We start with a 63-residue minibinder, three helices resting against a TetR/AcrR family transcriptional regulator from Actinomycetota.

The target: MADAASEPRRNGRSTDTHQRIHEVALDLFLQRGFSHTTLQDIADELGLTRAALYYHYRSKDDLIASLIQPAKDAVDAFLDHAQRTDPPARELLEGFFDLNYRHRRIFLALVRDPTGLGSVDAEGWVTELAATAQRLLAGDDPTPDGRIRAVVAINGLSRCATVLPDIPHDELRRRSVDLGLQILEDQR

The starting binder: MILGGVLPLFRLNKELREEAREEYAGASPEEQRRAEEAVDEEIQGLSRRMFPDEMAVVDREAA

Co-folded model of the target and the binder:
């Protein structure tokens, strides 16, 4: 297998270890906040030495950045694609739901302790993210009504994806997207 | 988006930490650290009050 030869990835084990570190770190960050969780706390929970954990992350900020970066990359890729292809509103809403749902744990950890945003250059990014999402849903040169509808739809959908964990995923997604689309399409 | 609501709190934290650094500039390093920690904790408390639904999910997952 050519992949076996390209599996010089002794890092395959490192990648699995990164996933385990991320899961434990997120648990502790949700429980205690970024400010009250140390790399030693994380190492202890994993049964690793401090040295073993430092092999993967040189600082808590590096670890926090590594947790945020996948969400940032996914959002950026989605918005970039959407801006280039101008997909139908349903596809946009489905994508926004999926992004919020998939990455909800790191987003909730940042609500728990906002200081975690200091690990990445968040200010420009978060501001542009919101503006871009709203513009995609409202369209070019929207009326005030269209802008209001876009704001309501995206914020309602995003919250459904994060604060209603008791509703099964497929039902939540379908209902949230259907309602968001209804709001956007002015059936009234 | 959740992050849009968190960003103002992060900005406030930075501003209050700068004010604490100015206020405690003549204090010991330990006092300076405590002042910054107090700011960080105040912001976490404010976030908890501003985002009760999100915090309910957080608290359930932490339990």
């Amino acid at each position: 297998m050519a992949d076996a030869a390209s599996e010089p990835r002794r890092n395959g084990r490192s990648t699995d270890t990164h996933q385990r570190i991320h899961e434990v770190a997120l648990d502790l960050f949700l429980q205690r906040g970024f400010s009250h969780t140390t790399l030693q706390d994380i190492a202890d929970e994993l049964g690793l030495t401090r040295a073993a954990l430092y092999y993967h992350y040189r600082s808590k900020d590096d670890l926090i950045a590594s947790l945020i970066q996948p969400a940032k990359d996914a959002v950026d890729a989605f918005l970039d694609h959407a801006q280039r292809t101008d997909p139908p509103a349903r596809e946009l809403l489905e994508g926004f739901f999926d992004l919020n749902y998939r990455h909800r744990r790191i987003f909730l950890a940042l609500v728990r302790d906002p200081t975690g945003l200091g690990s990445v250059d968040a200010e420009g990014w978060v501001t542009e993210l919101a503006a871009t999402a709203q513009r995609l849903l409202a369209g070019d040169d929207p009326t005030p009504d269209g802008r209001i509808r876009a704001v309501v739809a995206i914020n309602g959908l995003s919250r459904c994806a994060t604060v209603l964990p008791d509703i099964p995923h497929d039902e939540l997604r379908r209902r949230s997207v259907d309602l968001g689309l209804q709001i956007l399409e002015d059936q009234r | 988006m959740i992050l849009g609501g968190v960003l103002p709190l992060f900005r406030l934290n930075k501003e209050l930490r700068e004010e604490a650094r100015e206020e405690y500039a003549g204090a010991s390093p330990e006092e300076q650290r405590r002042a910054e920690e107090a700011v960080d904790e105040e912001i976490q408390g404010l976030s908890r009050r501003m985002f009760p639904d999100e915090m309910a999910v957080v608290d359930r997952e932490a339990a």

The binder's first helix lays I2, L3 and V6 on a hydrophobic patch that includes target F107, L110, V111, W125 and V126. Its second helix crosses the target from V111 to T115, and its third covers target L108 and V163, with salt bridges nearby. The structures are all computed rather than measured, as is every verdict on whether binding rises, falls or holds.

Substitutions always refer to the binder. Each mutant is built on the current lead, which for now is the starting design.

## E15R/Q44M

Binder E15, in the first helix, makes no lasting contact, while Q44, in the second, hydrogen-bonds to target R112 and touches D113. With both replaced, the modelled interaction gets stronger, and this mutant becomes the current lead. M44 keeps the D113 contact without the hydrogen bond, R15 finds no steady partner, and binder I2 now reaches target V111. Methionine may fit this site better, but we cannot separate the two substitutions.

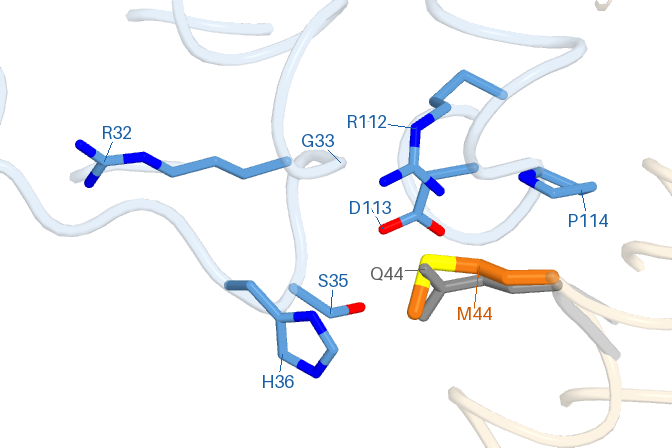
Q44M near target H36, R112 and D113, with the old side chain in gray, the new one in orange and target residues in blue. These views use one predicted model apiece and draw its polar contacts as dashes; the discussion ignores those that don't recur across predictions.

## F10L/E54D

F10, in the first helix, lies against target L117 and G118. Binder E54, in the third, touches target L108 and V163 and pairs with R159. Shortening both weakens the modelled interaction. L10 no longer reaches G118. D54 keeps its partners and adds target V111, but binder D53 loses its own salt bridge to R159. Either loss could be responsible.

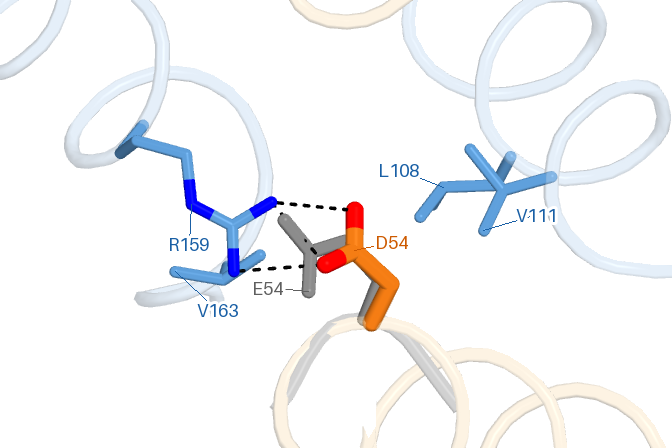
E54D among target L108, V111, R159 and V163.

## D40N

Here we neutralize D40, which rests on target T115 from the second helix. The modelled interaction is about the same, so the current lead stays. N40 keeps that contact and hydrogen-bonds to target S35, while binder I2 leaves target V111. An added hydrogen bond need not bring a net gain.

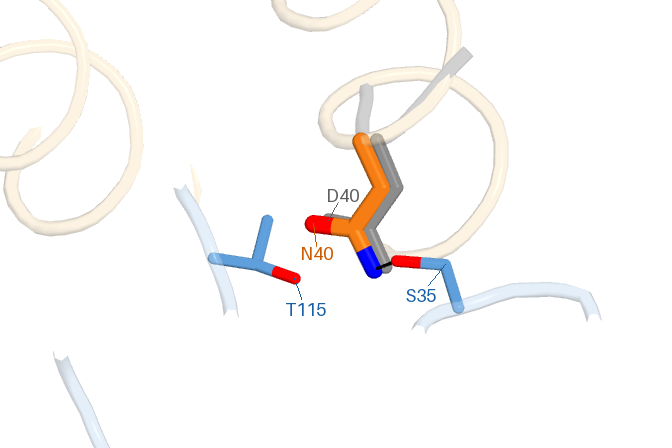
D40N beside target S35 and T115.

## F10K/S47D

This mutant puts charges at F10, over target L117 and G118, and at S47, a second-helix residue that touches target P114 and hydrogen-bonds to the backbone of V111. The modelled interaction becomes far weaker, and the binder can no longer be placed reliably. Lysine probably suits the nonpolar contact poorly, and aspartate cannot donate a hydrogen bond as serine does. Either might be enough.

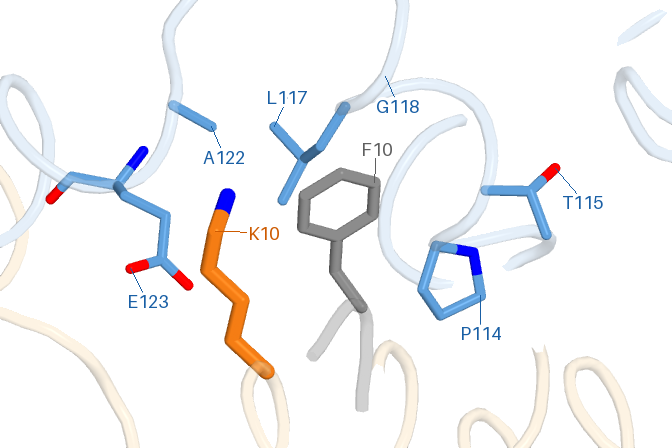
F10K, laid onto the current lead's pose, near target L117, G118 and E123.

## L3E/D40G

L3 sits among target F107, L110, W125 and V126, and binder D40 touches target T115. The result is a much weaker modelled interaction. E3 only grazes target V126 and A130, G40 hardly meets T115, and binder M1 loses its backbone hydrogen bond to target N155. A charge in a hydrophobic pocket is the likely problem, although glycine may also loosen the second helix.

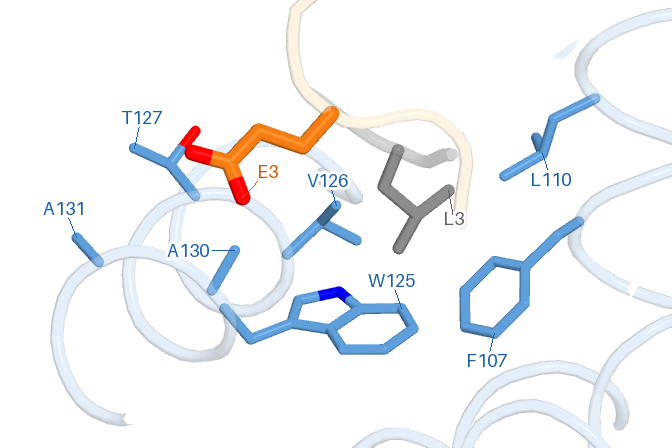
L3E with target F107, L110, W125, V126 and A130.

## M44E/V58I

M44 leans on target D113, and V58, in the binder's third helix, contacts target L30, L108 and R112. The modelled interaction gets weaker. E44 gains a salt bridge to R112 and a hydrogen bond to target H36, but brings its negative charge close to D113. That repulsion may outweigh the gains. I58 keeps the same neighbours, though its extra bulk could also matter.

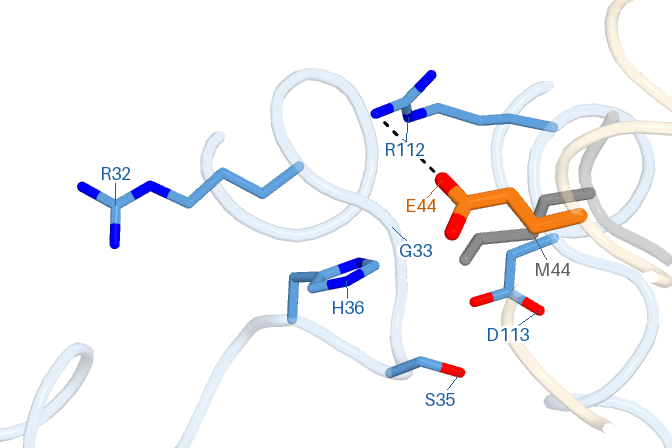
M44E near target H36, R112 and D113.

## G4A

G4, early in the first helix, just brushes target V126. Adding a methyl group leaves the modelled interaction essentially unchanged, and the substitution is not kept. Binder F10 picks up target E123, but A4 itself still only skims V126, perhaps too short to add much.

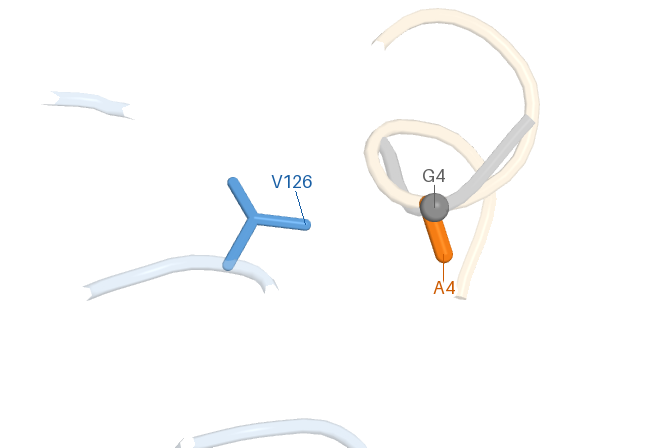
G4A next to target V126.

## V6D/D53N

V6 nestles against target L110, V111 and P114. Binder D53, in the third helix, pairs with target R159 and touches V163. The modelled interaction weakens sharply, leaving no trustworthy arrangement to inspect. Burying aspartate among nonpolar groups is probably costly, and asparagine cannot form the salt bridge, so both may contribute.

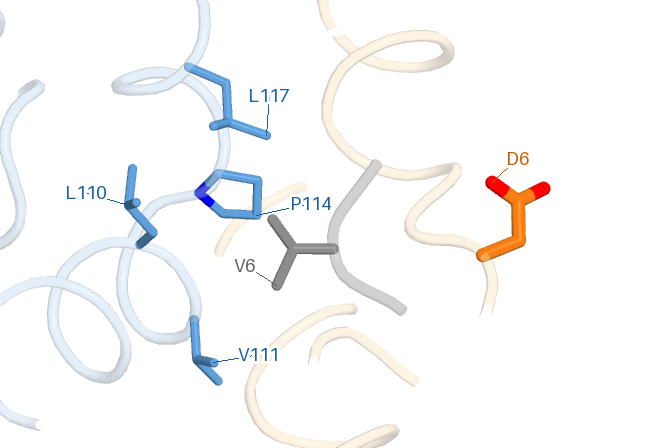
V6D, laid onto the current lead's pose, among target L110, V111, P114 and L117.

## L3Y/L7A

Now we enlarge L3, in its pocket by target F107 and W125, and trim L7, which lies a turn away against target E123 and V126. Predicted binding is far weaker, and where the binder sits becomes uncertain. Tyrosine may be too large or polar for the pocket, while alanine likely gives up useful contact.

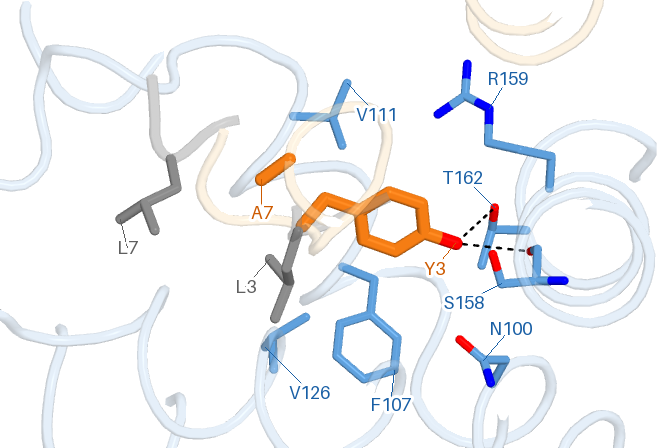
L3Y/L7A with target F107, V111, V126 and T162.

## S47A/V58I

S47A removes the hydroxyl that bonds to the backbone of target V111. V58I returns at the site facing target L30, L108 and R112. Together they give a weaker modelled interaction. A47 still touches target P114, but the hydrogen bond is gone, as is the one from binder M1 to target N155. The missing hydroxyl is a plausible cause. I58 retains its contacts, yet it has now appeared in two setbacks, so we cannot clear it.

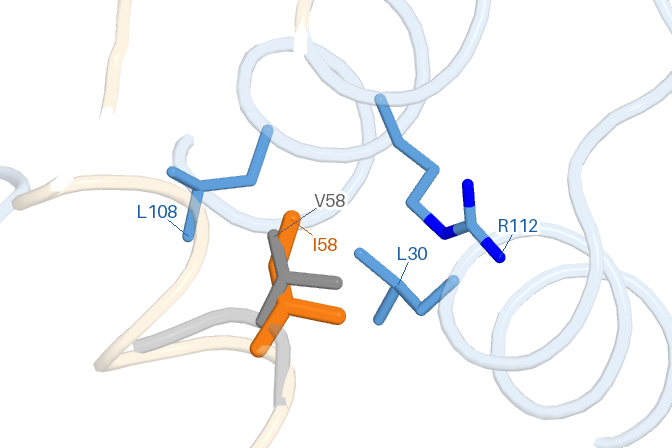
V58I against target L30, L108 and R112.

## N13Y

N13, in the first helix, is only just within reach of target T115. With tyrosine here, the modelled interaction strengthens, and we carry this mutant forward as the current lead. Y13 settles against T115, although binder V6 loses touch with target L110. This substitution acts alone, and its larger ring probably helps by turning a marginal contact into a solid one.

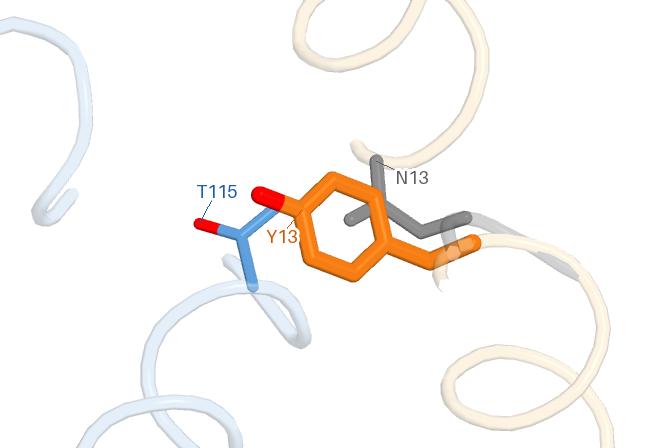
N13Y beside target T115.

## G4E/D40V

G4 still skims target V126, and in the current lead D40 touches target S35 and T115. The modelled interaction gets stronger, so both substitutions join the current lead. E4 reaches target A130, and V40 rests on T115. Binder V6 regains target L110, and binder F10 also meets T115. Longer reach at position 4 or a nonpolar neighbour for T115 could explain the gain, but neither is tested alone.

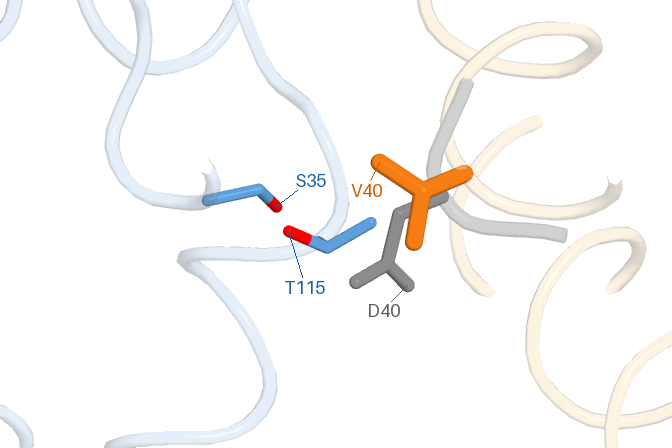
D40V with target S35 and T115.

## I43Q

I43, in the second helix, presses against the ring of target P114. Swapping it for glutamine makes the modelled interaction far weaker. Q43 holds no stable contact, and a restored hydrogen bond from binder M1 to target N155 does not compensate. The proline appears to need a hydrophobic partner here.

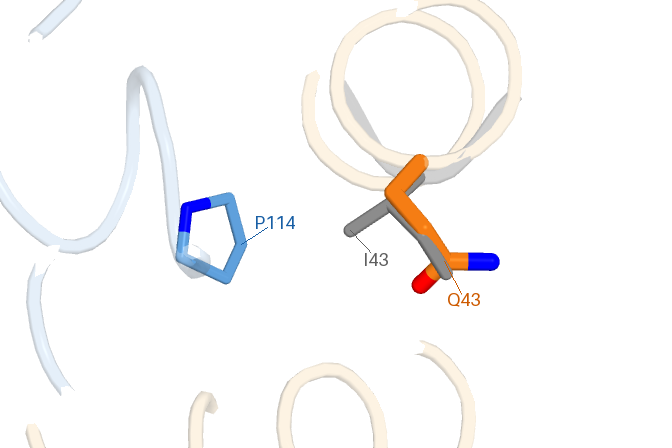
I43Q beside target P114.

## L9R

L9 meets the same target P114 from the first helix. With arginine, the modelled interaction weakens. R9 keeps that contact and even hydrogen-bonds to the backbone of target V111. Contacts elsewhere both form and break, with binder S47 leaving P114 and binder V58 leaving target R112. The cost of partly burying a charge may exceed what the new bond returns.

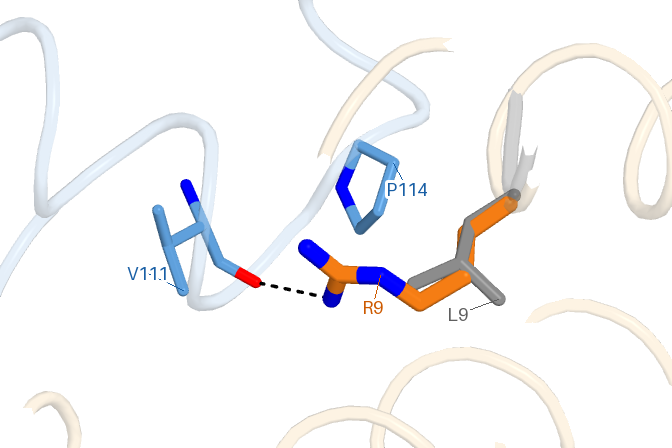
L9R with target V111 and P114.

## L3A/V58A

Two hydrophobic side chains shrink: L3, among target F107, L110, W125 and V126, and binder V58, against target L30, L108 and R112. We get a weaker modelled interaction. A3 retains only V126, and A58 scarcely reaches its neighbours. Binder D59 and E61 gain salt bridges to target R112 and R104, respectively, but these apparently cannot replace the lost packing.

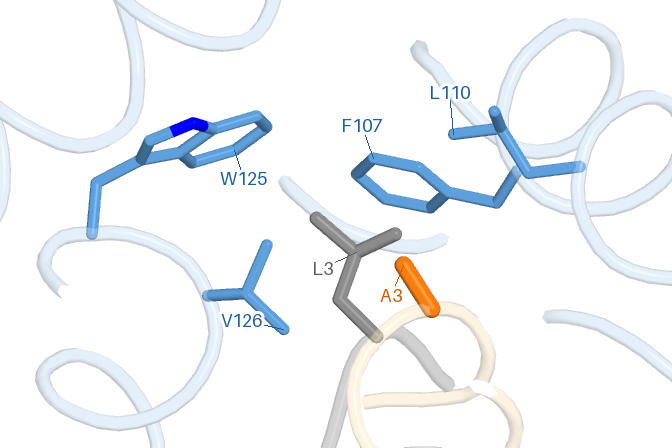
L3A among target F107, L110, W125 and V126.

## E4F/M55E

E4 touches target A130, while M55, in the binder's third helix, lies across target V111 and R112. The modelled interaction comes out much weaker. F4 adds target L129, and E55 forms a salt bridge to R112 but gives up methionine's packing. Losing nonpolar cover over V111 seems the likelier cause, though the phenylalanine may share the blame.

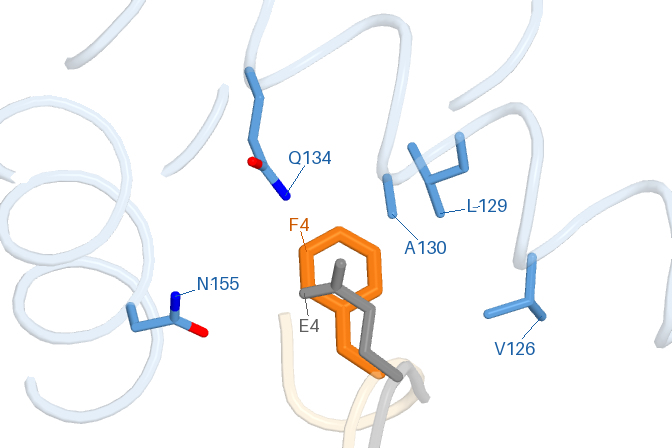
E4F near target V126, L129 and A130.

## What this target wants

The best design overall carries G4E/N13Y/E15R/D40V/Q44M. Its modelled interaction is far stronger than that of the starting design, and its interface is predicted with confidence.

Its sequence: MILEGVLPLFRLYKRLREEAREEYAGASPEEQRRAEEAVVEEIMGLSRRMFPDEMAVVDREAA

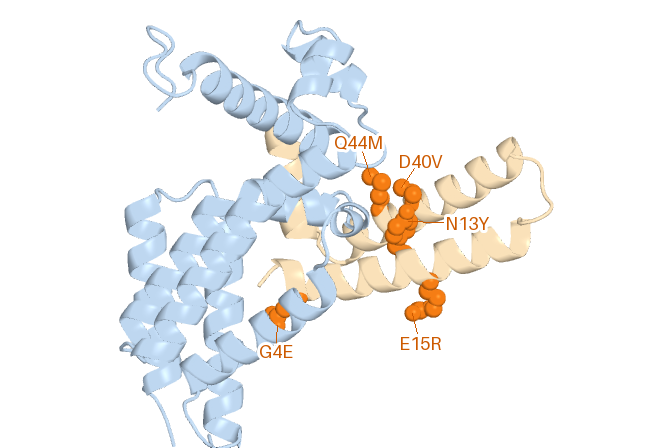
The final complex, with the target in pale blue, the binder in pale orange and side chains that differ from the start as orange spheres.

The predictions favor a hydrophobic centre. Binder L3 fills the pocket by target F107 and W125, while binder V6, L9 and I43 surround target P114, with the clearest evidence at positions 9 and 43. Paired substitutions also suggest keeping binder L7, F10, M55 and V58, the backbone-binding hydroxyl of S47, and the acids D53 and E54 facing target R159.

Around that centre, the predictions favor tyrosine at binder position 13 against target T115, glutamate at 4 together with valine at 40, and methionine at 44 together with arginine at 15. They argue against putting charged or polar groups into the hydrophobic contacts, shrinking those side chains, or placing an acid beside target D113. On this target, a new hydrogen bond or salt bridge is not expected to pay for lost nonpolar packing.